Designing a minibinder against a bacterial deaminase

The target is a bacterial 2-iminobutanoate/2-iminopropanoate deaminase, an enzyme that hydrolyzes reactive imines.

Target sequence: MQRITAALAGPQPVGPYSQAVVTGHLVFTAGQIPANPHGQIPADFSDQVRQTLRNLGAVLEAAGSGLDRLVKVNAYLTDPAQLEPFNAVYRELLGHAPPARTTVCVQLWGVALEIDCVAAVREAP

Starting 63-residue binder: MLRKVSDDTYRYEKGDLVIILVKLKPDNPDYSPDNPYDVFIFNGGRSRAEAKAEAEELLRELQ

The site spans the target's helical residues D47, R50, Q51, L53, R54, E61 and E92 to L94, with loop residues including N36, Q40, P42, L67, D68, H96 and R122. Every structure and outcome here is computed, and none has been checked by experiment. Changes are always to the binder and are made on the running best, initially the starting sequence.

1. Problem: With S6K/N28D/D30P/R48K, is binding predicted to be stronger or weaker? Solution: Much weaker. The model cannot place this variant reliably. Originally, S6 grazes target E92, N28 hydrogen-bonds to target D47, and D30 and R48 form salt bridges with target R54 and E61. An aspartate at 28 may repel D47, and proline cannot keep the R54 bridge.

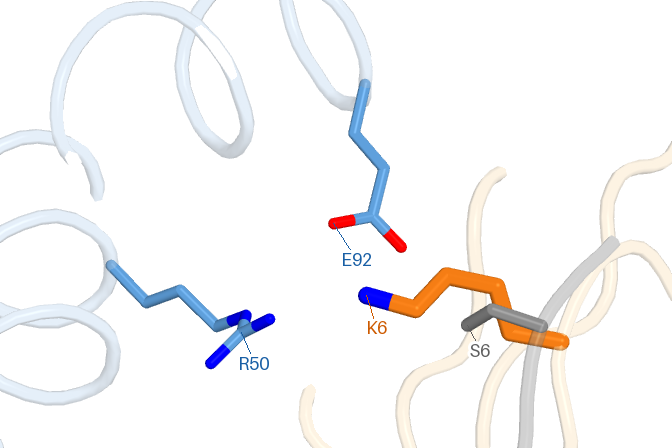
S6K near target R50 and E92, with the old side chain gray, the new one orange and target residues blue. In every panel, a dashed line is a polar contact in that particular model; the discussion ignores those that don't recur across predictions.

2. Problem: Would I20D/F42M be preferred over the running best? Solution: No, the running best is predicted to bind better. Strand residue I20 rests on target L93, and F42 covers target L67, D68, L94 and H96. The variant's placement is uncertain, but putting a charge against leucine is plausibly costly.

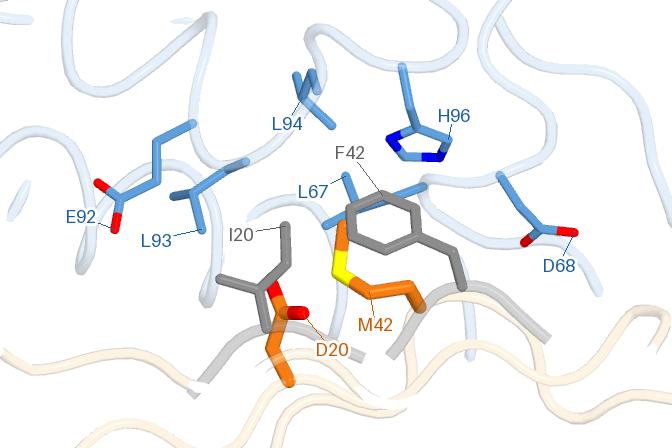
F42M and I20D with target L67, L93, L94 and H96.

3. Problem: Does I20S/N28H/P29G/D38P compromise predicted binding? Solution: Yes, severely. No dependable complex emerges. The changes remove the hydrophobic side chain facing target L93, the loop proline against target Q40 and P42, and the D38 salt bridge to target R54. Proline may also disrupt the fourth strand.

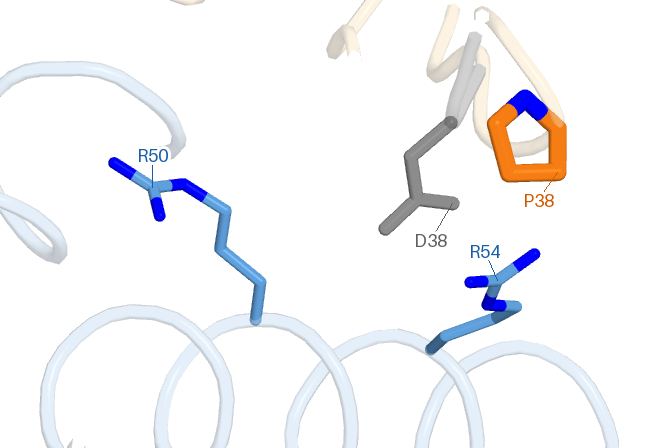
D38P, overlaid on the earlier design's pose, with target R50 and R54.

4. Problem: Should we expect a stronger or weaker binder from S6A/D38E/F42N/R48L? Solution: A far weaker one. Its position on the target is unresolved. Small, polar asparagine seems a poor substitute for F42 against the target's leucines, though the salt bridges from binder positions 38 and 48 are altered or removed too.

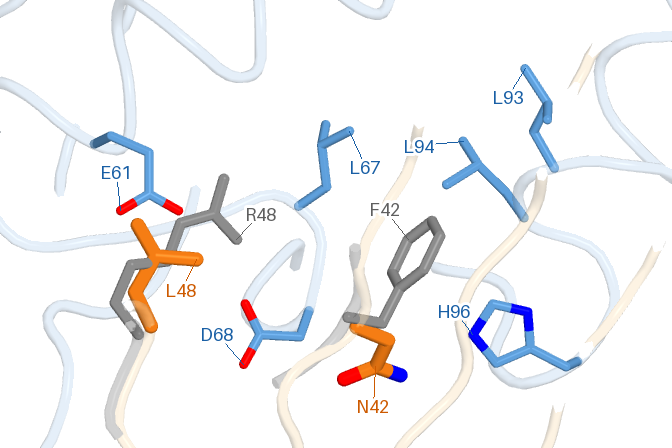
F42N and R48L, overlaid on the earlier design's pose, with target E61, L67, L94 and H96.

5. Problem: Would the model prefer I20L/R48M to the running best? Solution: No, it favors the running best. The variant has no trustworthy placement. Methionine gives up helix residue R48's charge pairing with target E61, while leucine, branched differently from isoleucine, may fit less well against target L93.

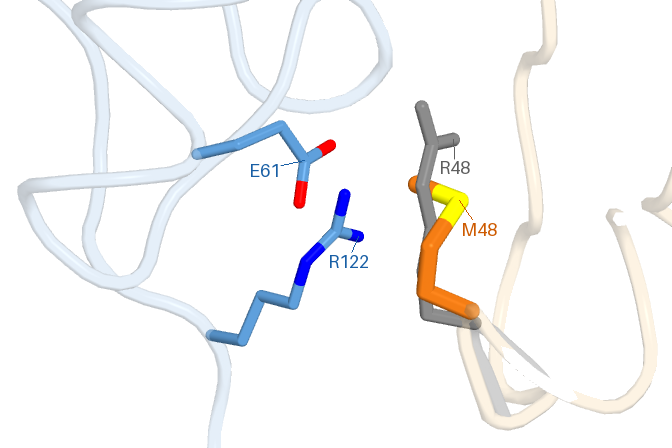
R48M with target E61 and R122.

6. Problem: Tell me if I20L/F42Y/R48K compromises binding. Solution: Yes, predicted binding falls. All three changes are conservative, yet the model settles on no arrangement. I20L recurs from design 5, hinting that shape matters beside target L93, although it is never tested alone.

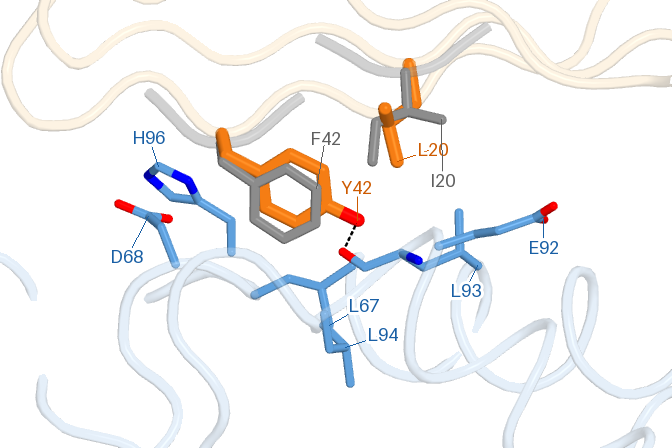
F42Y and I20L with target L67, L93, L94 and H96.

7. Problem: If R11K/D30N/F42L/R48N were made, would predicted binding be stronger or weaker? Solution: Neither; it is comparable. L42 keeps target L67 and D68 but loses L94 and H96, and N48 only brushes target E61. Meanwhile, K11 hydrogen-bonds to the target's E92 backbone, and N30 to target N36 and Q51. Gains may offset losses, and the running best stands.

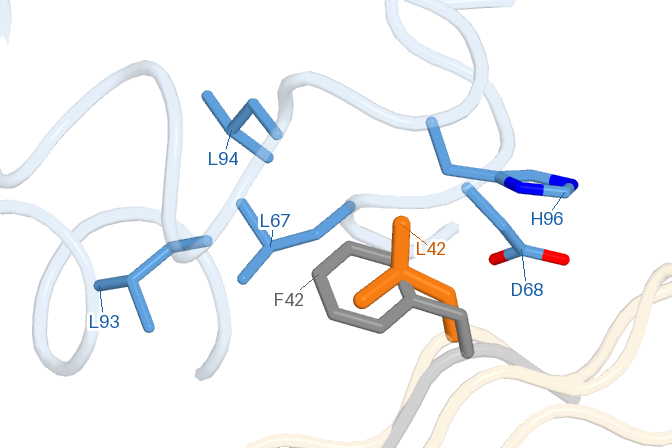
F42L with target L67, D68, L94 and H96.

8. Problem: Would D8R/N43R be preferred for engaging the target? Solution: Yes, it is predicted to bind better. Loop residue D8 sits near the like-charged target E92, whereas R8 pairs with target D47, despite nearby R50. N43 hardly reaches the target, whereas R43 bridges to target E61 and lies against R122. Both changes plausibly improve charge matching, and this becomes the running best.

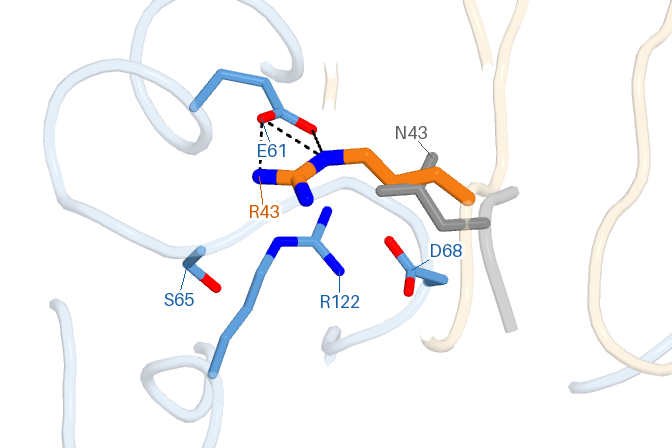
N43R with target E61, D68 and R122.

9. Problem: Does V5R/S6Y/R43Y compromise modelled binding? Solution: Yes, greatly. Y43 still touches target E61 and R122 but cannot form a salt bridge. Y6 loses serine's hydrogen bond to target E92, and position 5 makes no lasting contact either way. The binder shifts, also giving up links to target D47, R54 and H96.

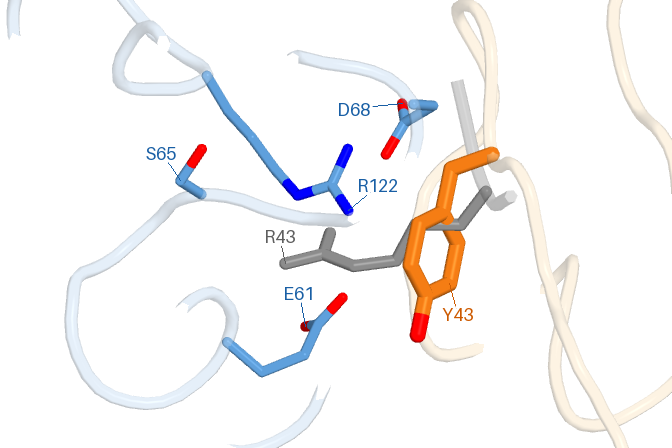
R43Y with target E61, D68 and R122.

10. Problem: Would you call F40D/R43F a stronger or weaker binder? Solution: Far weaker, by prediction. No reliable fit is found. Strand residue F40 normally nestles among target R50, L53, R54 and L93. Aspartate might suit the arginines but cannot cover the leucines, and F43 also forfeits the bridge to target E61.

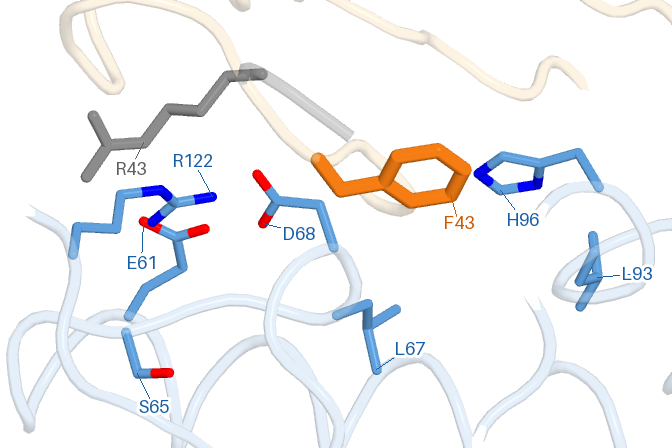
R43F with target E61, D68 and R122.

11. Problem: Would D7P/G45T be preferred over the running best? Solution: No; neither is predicted to bind better. Both loop positions lack steady contact with the target before and after, which probably explains the tolerance. The changes are not kept.

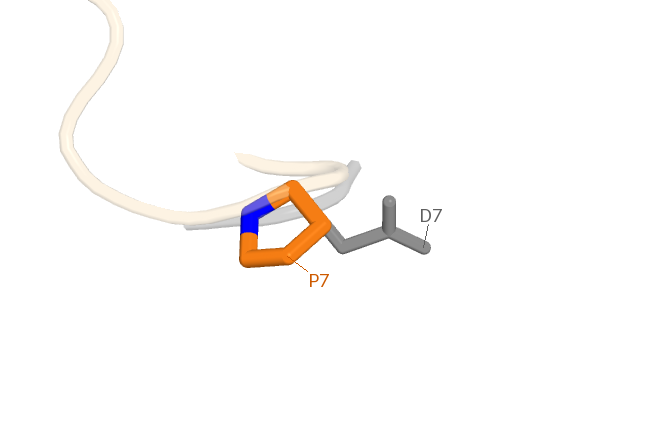
D7P, with no target residue close enough to draw.

12. Problem: Tell me if N28K/P29H compromises binding. Solution: Yes, the prediction worsens. K28 turns a hydrogen bond with target D47 into a salt bridge, and H29 hydrogen-bonds to target Q40 but leaves P42. Losing proline's rigidity and nonpolar contact may outweigh the new polar interactions.

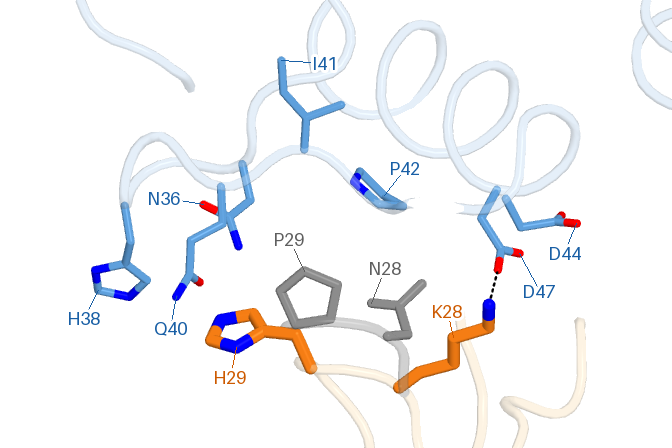
P29H and N28K with target Q40, P42 and D47.

13. Problem: With P29R/R43K/R48H, is predicted binding stronger or weaker? Solution: Much weaker. K43 preserves the bridge to target E61, but H48 disengages and R29 leaves target P42. The binder's hydrogen bonds from N28 to target D47 and D30 to target N36 also vanish, suggesting that the loop depends on its proline.

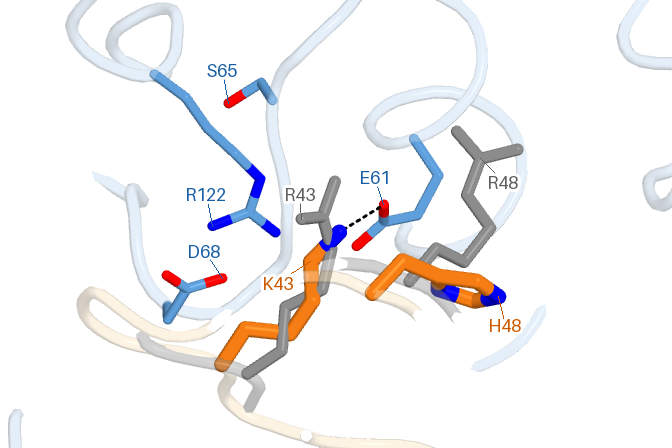
R43K and R48H with target E61 and R122.

14. Problem: Would the model prefer S6I/F42K? Solution: No, the running best is expected to bind better. I6 touches target E92 without serine's hydrogen bond. K42 hydrogen-bonds to the target's L93 backbone but loses L94 and H96, and binder R11 and V18 also leave H96. Since leucine at 42 is tolerated in design 7, lysine's charge may be the trouble.

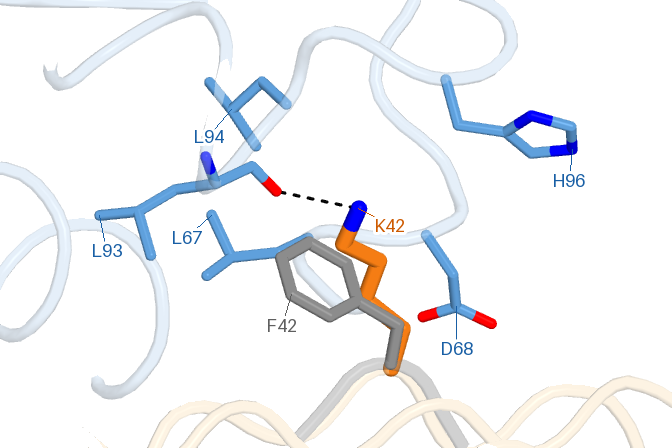
F42K with target L67, L93, L94 and H96.

15. Problem: Does R8Q/V18Y/F40Y compromise binding? Solution: No, predicted binding is intact. Q8 gives up the salt bridge to target D47, while Y18 maintains contact with target H96. Y40 stays against target R54 and L93 and hydrogen-bonds to the R50 backbone, so another aromatic ring seems acceptable here. The running best is unchanged.

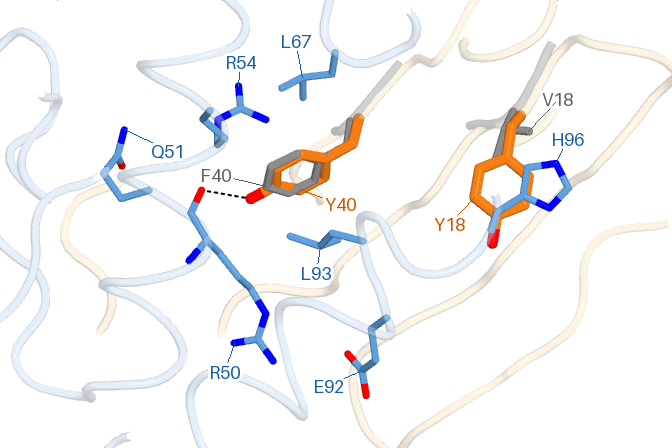
F40Y and V18Y with target R50, R54, L93 and H96.

16. Problem: If P26K/D30N/R48L were made, would you expect stronger or weaker binding? Solution: Stronger. N30 trades the salt bridge with target R54 for a hydrogen bond to Q51, keeping N36. L48 leans on target E61, which binder R43 already pairs with, perhaps making a second arginine unnecessary. K26 makes no steady contact. Credit cannot be divided, and all three carry forward.

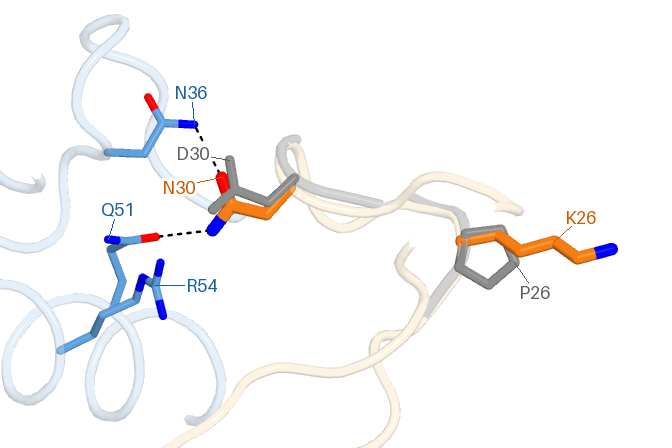
D30N and P26K with target N36, Q51 and R54.

17. Problem: Would R43A/G44D be preferred over the running best? Solution: No, the running best is predicted to bind far better. A43 is too short to reach target E61, and binder K52 pairing with E61 evidently does not compensate. The new aspartate loses glycine's backbone hydrogen bond to target R122 and brings negative charge near target D68.

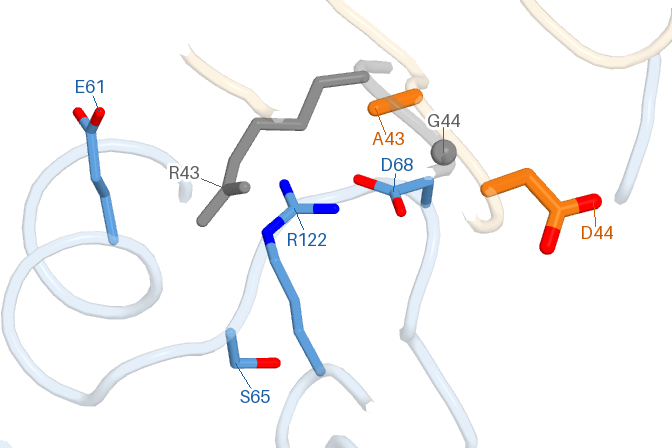
R43A and G44D with target E61, D68 and R122.

18. Problem: Tell me if R8D/K26P/R43P compromises binding. Solution: Yes, predicted binding drops sharply. Two changes restore starting residues, with D8 pairing with target R50 but again approaching E92. P43 touches target D68 in place of E61 and R122, and binder G44 loses its backbone hydrogen bond to D68. Proline may distort this loop besides removing its charge.

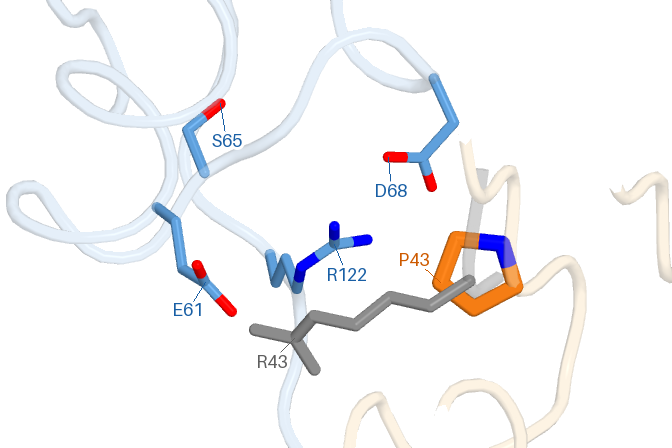
R43P with target E61, D68 and R122.

19. Problem: Is S6A/D7P/R11Y/R60K predicted to be a stronger or weaker binder? Solution: Stronger. Y11 exchanges a hydrogen bond to the target's E92 backbone for contact with H96, where two rings may pack well. A6 rests against target E92 rather than hydrogen-bonding to it. P7 and helix residue K60 have no steady target contact. No change is isolated, and all four are kept.

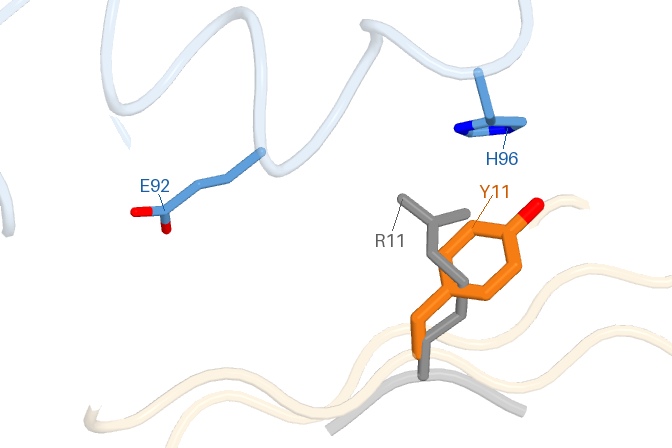
R11Y with target E92 and H96.

Design 19 is the overall best, combining its own changes with those of designs 8 and 16. It is predicted to bind far better than the start, with a confidently modelled interface.

Final sequence: MLRKVAPRTYYYEKGDLVIILVKLKKDNPNYSPDNPYDVFIFRGGRSLAEAKAEAEELLKELQ

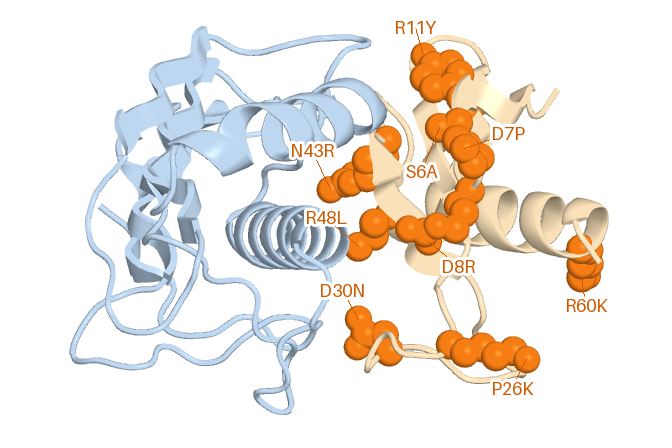
The final complex, with the target pale blue, the binder pale orange and side chains that differ from the start as orange spheres.

What does this target want? The predictions favor a hydrophobic strand face: isoleucine at binder position 20 against target L93, an aromatic ring at 40 among target L53, R54 and L93, and a large nonpolar side chain at 42 by target L67 and L94. Binder V18 and Y11 cover target H96.

Around that core, they favor arginine at 43 for target E61, followed by a glycine whose backbone meets target D68 and R122. Binder D38 pairs with target R54, and R8 with target D47, though the latter bridge appears dispensable. The binder loop N28, P29 and N30 suits target D47, Q40, P42, N36 and Q51. With R43 present, leucine serves at 48.

The predictions discourage charges at 20, 40 or 42, replacing P29 or R43, and introducing proline at 30, 38 or 43. These changes always come with others, so the warnings are inferences from combined effects.